Client: A tyrosine on one of the target's helices sits amid the site, touched by two binder helices. The target is a bacterial TetR family regulatory protein from Actinomycetes: MNEHAEGSSTRRKLLDAARSEFAENGIAGGRVNRIAERAGVNKERIYGYFGSKEKLFDAVIMEALTELGQAHPLTQETDLDEYIGAVFDFHRARPDLLRLLMWESLHYRKEDLPSDEARSQVYLDKVQSLAQLIGREADARTAISLFSLIGIAAWPSTVPQLLTMVTGGTEPAVDEATLRASIIELGKRAIGA

The starting design is a 63-residue minibinder: FEESEKRFLNISAEGIADSLKNGYPEETKEDVKEFDPTFKAFLKDYAEENGDEEALEILEELQ

A model of the two together, with the target as the first chain:
């Protein structure tokens, strides 16, 4: 008799199915009927829970960002080495958030990017936390530093084929531990100025 | 399926009517063709009741 738990379970099933579908196929290539079938739910329910395919896609991204932020929060007391390493590890294990962000970038023109106050607030909070952590103002420079830090941590998982090509001739071969340590150091340098 | 289900169906109809006009309308039309006939009738009634002439026209053209 917990109606909230049942509706939450159906919504969760739809989000999980949609995340896989959109990460693989993008918004245009992803299909409402495949998502519904994978979730075991009638496809009209997608419109009821989310409103549209594009809104479902936006919800999937927000859920994936929330998952990362809850698993590895950035606070003014965060160990920066640990944070950069955790973000790197997260994306290496689960690159679907990065795929979703790339599909979002390809789909929406800059002026058409949907407004999302909750998502914007998450980034604003992270900028404030980073500013406090490094003893600086929460201004445009700090925001760009956060953006760059996340980019450095995510880049090996965003374009793994490029990583393979760039490192493929080295002796000895680059292993994951060496890559991870290098990413942490580079990420810290990016915000040191 | 009582009052809460009717409200959910209305919300679903609103989302479908919007999706027939915006975003991916051709995919939405294909989805609607596969809906149960009772729900298709509900969609037409919803569009008519809300004065959504564009959605109603599209729905009447679908089988």
């Amino acid at each position: 008799m917990n109606e909230h738990a049942e509706g939450s379970s159906t919504r969760r099933k739809l989000l999980d199915a949609a995340r896989s579908e959109f990460a693989e196929n993008g918004i245009a290539g992803g299909r409402v009927n495949r998502i519904a079938e994978r979730a075991g739910v009638n496809k009209e329910r997608i419109y009821g829970y989310f409103g549209s395919k594009e809104k479902l896609f936006d919800a999937v991204i927000m859920e994936a960002l929330t998952e990362l932020g809850q698993a590895h929060p950035l606070t003014q007391e965060t160990d920066l080495d640990e944070y950069i390493g955790a973000v790197f590890d997260f994306h290496r294990a689960r690159p679907d958030l990065l795929r979703l962000l790339m599909w979002e970038s390809l789909h929406y023109r800059k002026e058409d990017l949907p407004s999302d106050e909750a998502r914007s607030q998450v980034y604003l909070d992270k900028v404030q936390s980073l500013a406090q952590l490094i003893g600086r103002e929460a201004d445009a420079r700090t925001a760009i530093s956060l953006f760059s830090l996340i980019g450095i941590a995510a880049w090996p998982s965003t374009v793994p084929q490029l990583l393979t090509m760039v490192t493929g001739g080295t002796e000895p071969a680059v292993d994951e531990a060496t890559l991870r340590a290098s990413i942490i150091e580079l990420g810290k340098r990016a915000i040191g100025a | 399926f009582e009052e809460s289900e009717k409200r959910f169906l209305n919300i679903s109809a609103e989302g479908i009517a919007d999706s027939l006009k915006n975003g991916y309308p051709e995919e939405t039309k294909e989805d609607v063709k596969e809906f149960d006939p009772t729900f298709k009738a509900f969609l037409k009634d919803y569009a008519e009741e809300n004065g959504d002439e564009e959605a109603l026209e599209i729905l009447e053209e679908l089988q």

Consultant: That tyrosine is the target's Y47. All structures and binding effects here are computed, so experiments might tell a different story.

Client: Could F8Y/I11V/S19R cost the binder some of its grip?

Consultant: Yes, the predicted grip loosens sharply. Originally, binder F8 lies against target R45, G48 and Y49, I11 against G48, and S19 against Y47. The variant has no reliable placement, and no single substitution can be blamed.

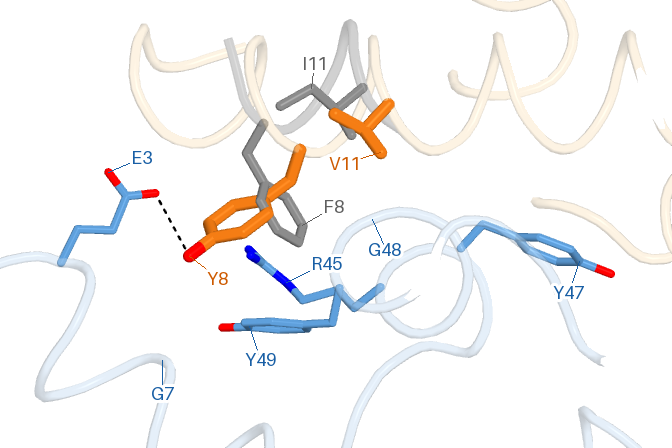
F8Y and I11V near target R45, G48 and Y49, with old side chains gray, new ones orange and target residues blue. Each close-up shows one of several predicted models, with close polar atoms joined by dashes; the discussion ignores those that don't recur across predictions.

Client: Is Y24E/E27L/F39R worse at binding than the working design?

Consultant: Yes, it is predicted to be far worse, with no dependable bound structure. It removes binder Y24's ring from the target patch of I27, A28, K53, E54 and H107, binder E27's salt bridge with target K53, and binder F39's packing on target E44. Any of these could matter.

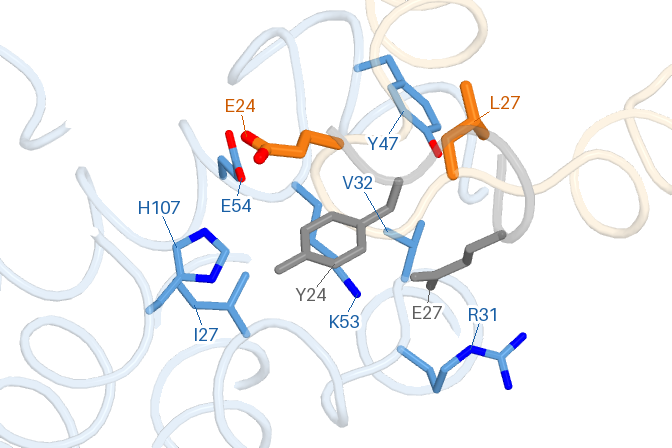
Y24E and E27L overlaid on the earlier pose, near target I27, R31, K53 and H107.

Client: How does I11M affect binding strength?

Consultant: Predicted strength increases, and I11M enters the working design. Both residues touch target G48, so the contacts alone don't explain it. Flexible methionine may settle better over the backbone that glycine leaves exposed.

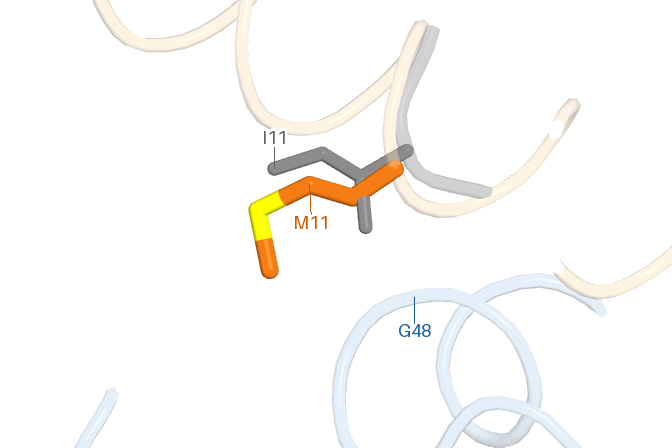
I11M beside target G48.

Client: Could Y24T weaken the hold?

Consultant: Yes, the modelled hold is much weaker. Threonine keeps target K53 but loses I27, A28 and E54, though binder E27 gains target V32. It seems too short to span this patch.

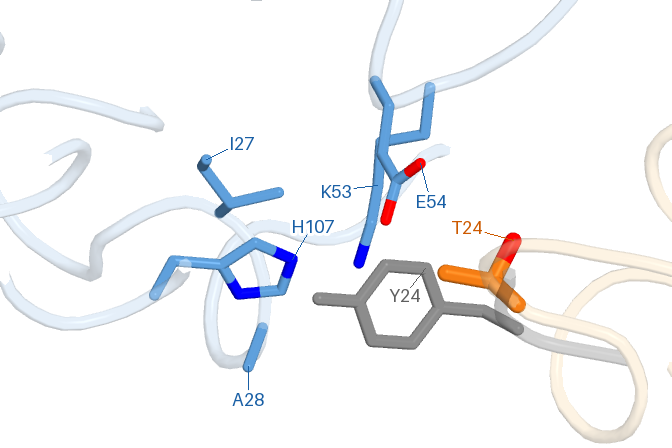
Y24T with target I27, A28, K53, E54 and H107.

Client: Is F8Y alone a poorer binder than the working design?

Consultant: Yes, far poorer in the prediction. Tyrosine keeps target Y49 but loses R45 and G48, and binder M11 also leaves G48. The added hydroxyl probably fits badly here and displaces the ring.

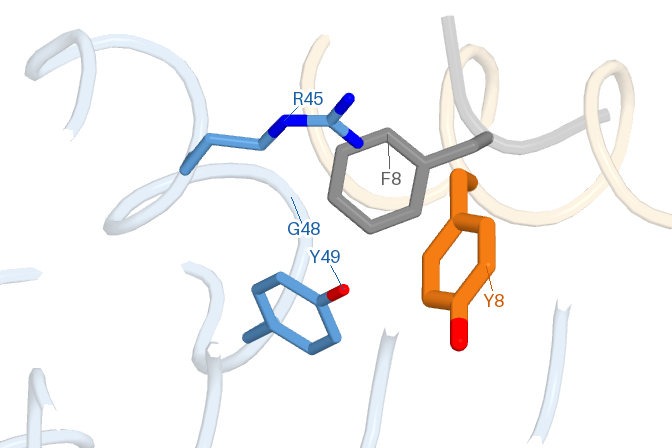
F8Y with target R45, G48 and Y49.

Client: What is the impact of S12W/S19H/F35Y?

Consultant: Expected binding strength drops steeply, and the variant's position is uncertain. Binder S12 grazes target E44, Y47 and G48, while S19 rests on Y47 and F35 on K43 and E44. All three grow, so crowding is plausible.

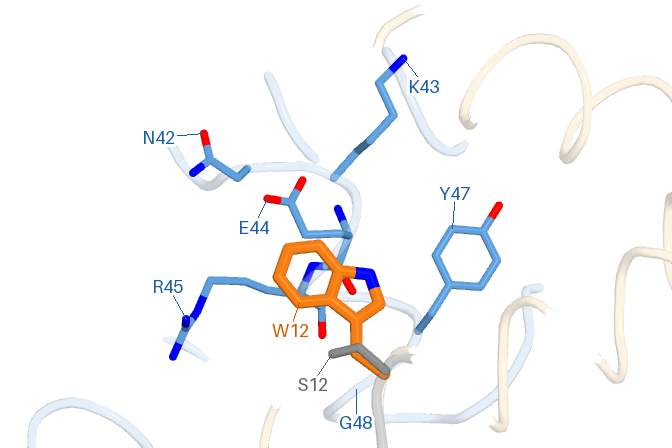
S12W overlaid on the earlier pose, near target E44, Y47 and G48.

Client: Might F35W loosen the grip?

Consultant: Yes, the computed grip loosens greatly. Tryptophan keeps target K43 and E44, reaches Y47 and hydrogen-bonds to N33, and new salt bridges form with target R31. But binder E27, T28 and D31 lose their packing on target K53, Y47 and K43, respectively. The bulky ring may unseat the binder's second helix.

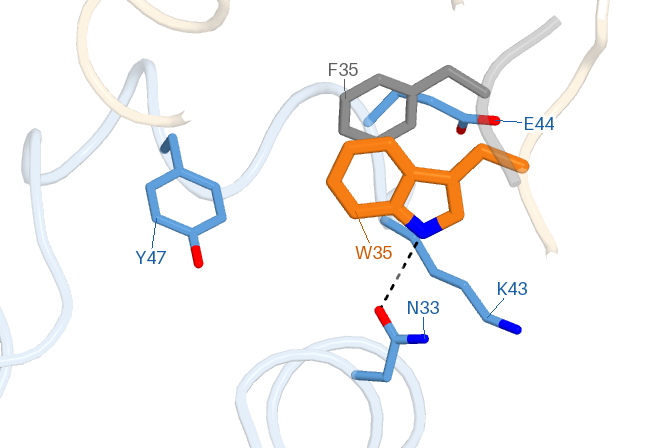
F35W with target N33, K43, E44 and Y47.

Client: Does F8Y/I16G/Y24E bind less well than the working design?

Consultant: Yes, much less well by prediction, with no credible complex. F8Y is already harmful alone. This round also strips away the binder side chain at 16, which packs on target Y47, and the ring at 24.

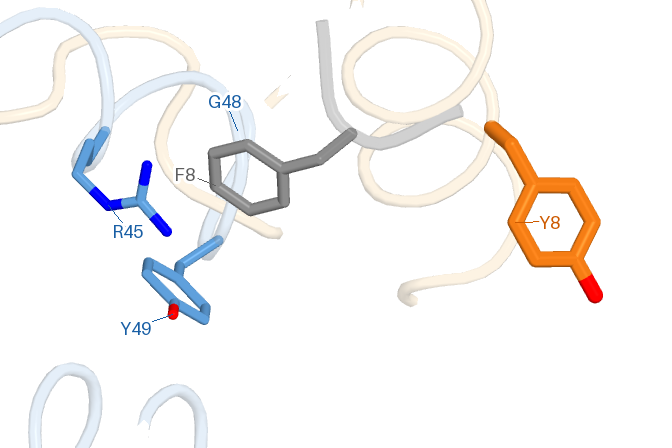
F8Y overlaid on the earlier pose, near target R45, G48 and Y49.

Client: What does F35M do to binding?

Consultant: Predicted strength increases, so F35M joins I11M. Methionine keeps target K43 and E44 and touches Y47. Binder D31 gains target V32 but loses its salt bridge with K43. Since tryptophan also reaches Y47, the advantage probably lies in a slimmer, more adaptable shape.

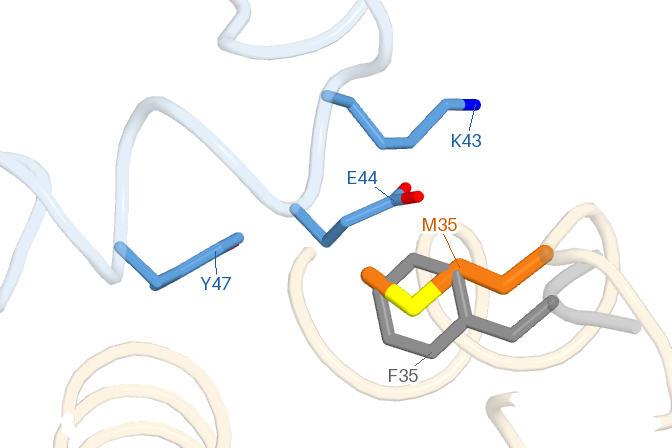
F35M with target K43, E44 and Y47.

Client: Could E5Y/S19Q/T28I cost some grip?

Consultant: Yes, the predicted loss is large, and no trustworthy placement emerges. Binder E5 only brushes target R45, whereas S19 and T28 both lie against target Y47. Larger neighbors may crowd that ring, but this round can't separate the causes.

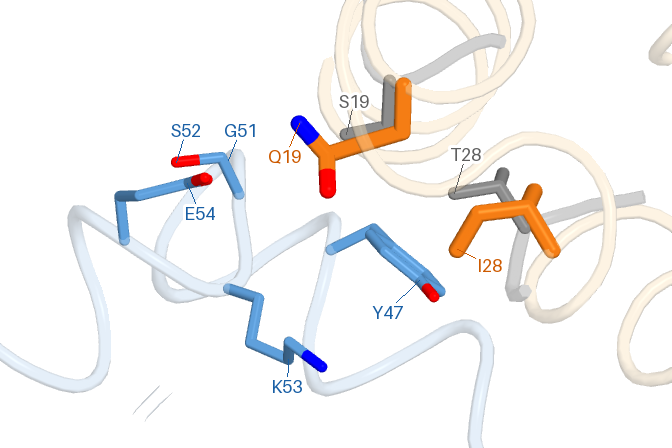
S19Q and T28I near target Y47, G51 and K53.

Client: Is S4E worse than the working design?

Consultant: No, it is predicted to be about equivalent, and is not kept. Serine has no lasting target contact, and glutamate merely skims target E3, suggesting a peripheral position.

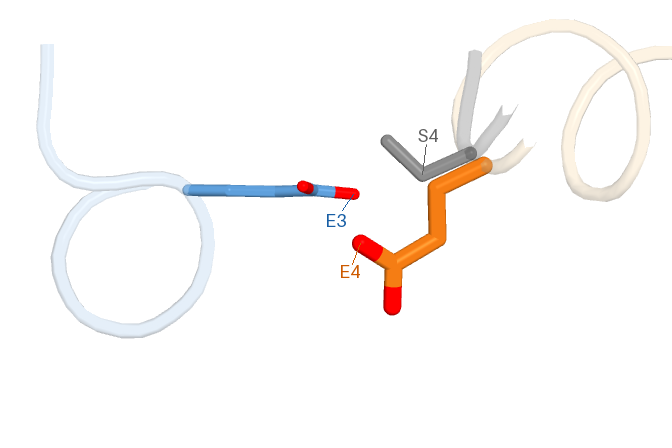
S4E near target E3.

Client: How does E5S/S12R/F39Y change binding strength?

Consultant: Modelled strength falls heavily. Binder S12's hydrogen bond to the target E44 backbone gives way to an arginine lying on E44 and G48, close to the like charge of R45. Binder F8 loses R45 and G48, and M11 loses G48. Binder S5 has no stable contact, while Y39 stays on E44. Arginine's bulk and charge are suspects, though it isn't tested alone.

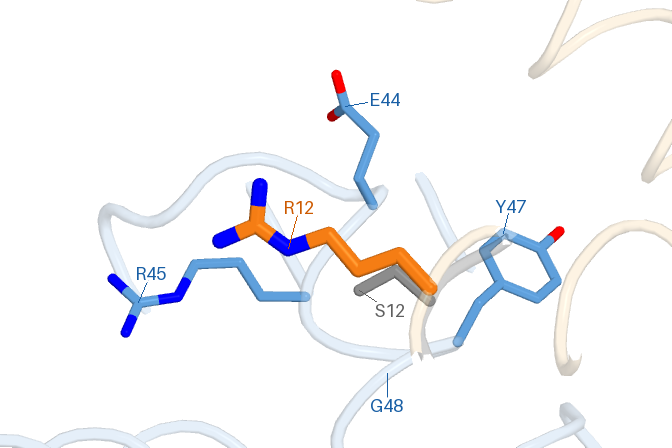
S12R with target E44, R45, Y47 and G48.

Client: Could S4F/S12V/D31W slacken the hold?

Consultant: Yes, the expected hold is far weaker, with no convincing bound arrangement. Valine lacks binder S12's hydroxyl, and tryptophan replaces binder D31, which hydrogen-bonds to target Y47 and touches V32 and K43. Losing those polar groups may contribute.

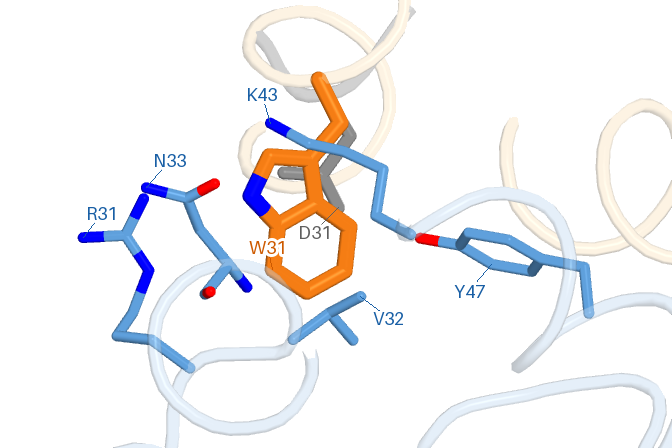
D31W overlaid on the earlier pose, near target V32, K43 and Y47.

Client: Does S4E/Y24F/F39I bind worse than the working design?

Consultant: No, it is predicted to bind better, and all three are kept. Binder F24 retains target I27, A28, K53 and E54 and also contacts H107. Binder I39 stays on target E44, which S12 now packs against too. Binder E4 makes no lasting contact and is neutral alone, pointing toward the other two substitutions, though neither is isolated.

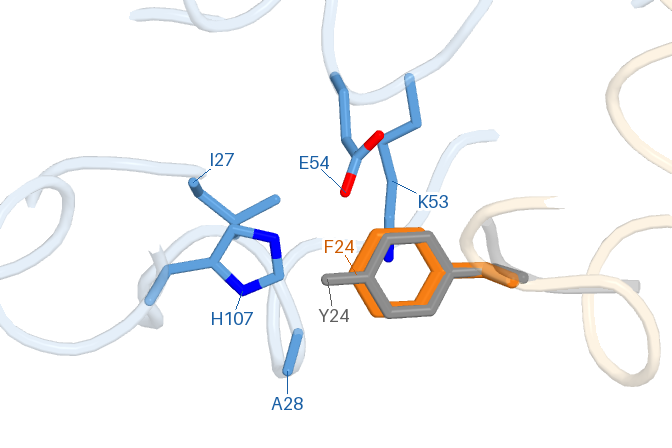
Y24F with target I27, A28, K53, E54 and H107.

Client: What effect does F24N have?

Consultant: Predicted strength decreases. Asparagine only grazes target K53 and E54, giving up I27, A28 and H107. Binder S12 and E27 lose hydrogen bonds to the backbone of target G48 and V32, respectively. New contacts with target K55 and Y47 apparently don't make up for the missing ring.

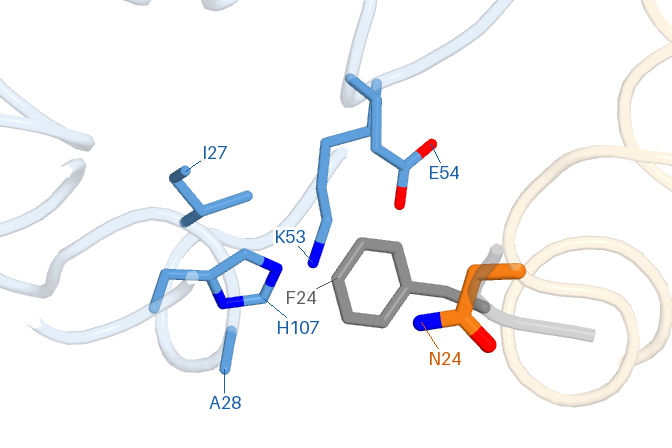
F24N with target I27, A28, K53, E54 and H107.

Client: Which design comes out best?

Consultant: The one carrying S4E/I11M/Y24F/F35M/F39I, predicted to bind far better than the start, with a confidently modelled interface: FEEEEKRFLNMSAEGIADSLKNGFPEETKEDVKEMDPTIKAFLKDYAEENGDEEALEILEELQ

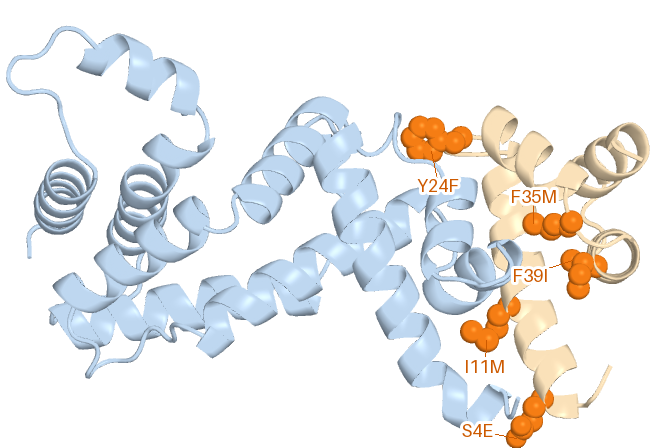
The whole final complex, with the target pale blue, the binder pale orange and side chains that differ from the start as orange spheres.

Client: So what does this target want from a binder?

Consultant: The predictions favor phenylalanine at binder position 8, against target R45, G48 and Y49, and an aromatic ring at 24, across target I27, A28, K53, E54 and H107. They favor methionine at 11, over target G48, and at 35, against target K43 and E44.

The best model also surrounds target Y47 with binder I16, S19, T28 and D31, and sets binder S12 and I39 against target E44. Binder E5, E27 and E34 form salt bridges with target R45, R31 and K53, and K43, respectively. None of these is tested alone, so their individual importance is less certain.

The predictions argue against tyrosine at 8, small polar residues at 24 and tryptophan at 35. More tentatively, they discourage enlarging 12 or 19, since every variant that does so fares badly.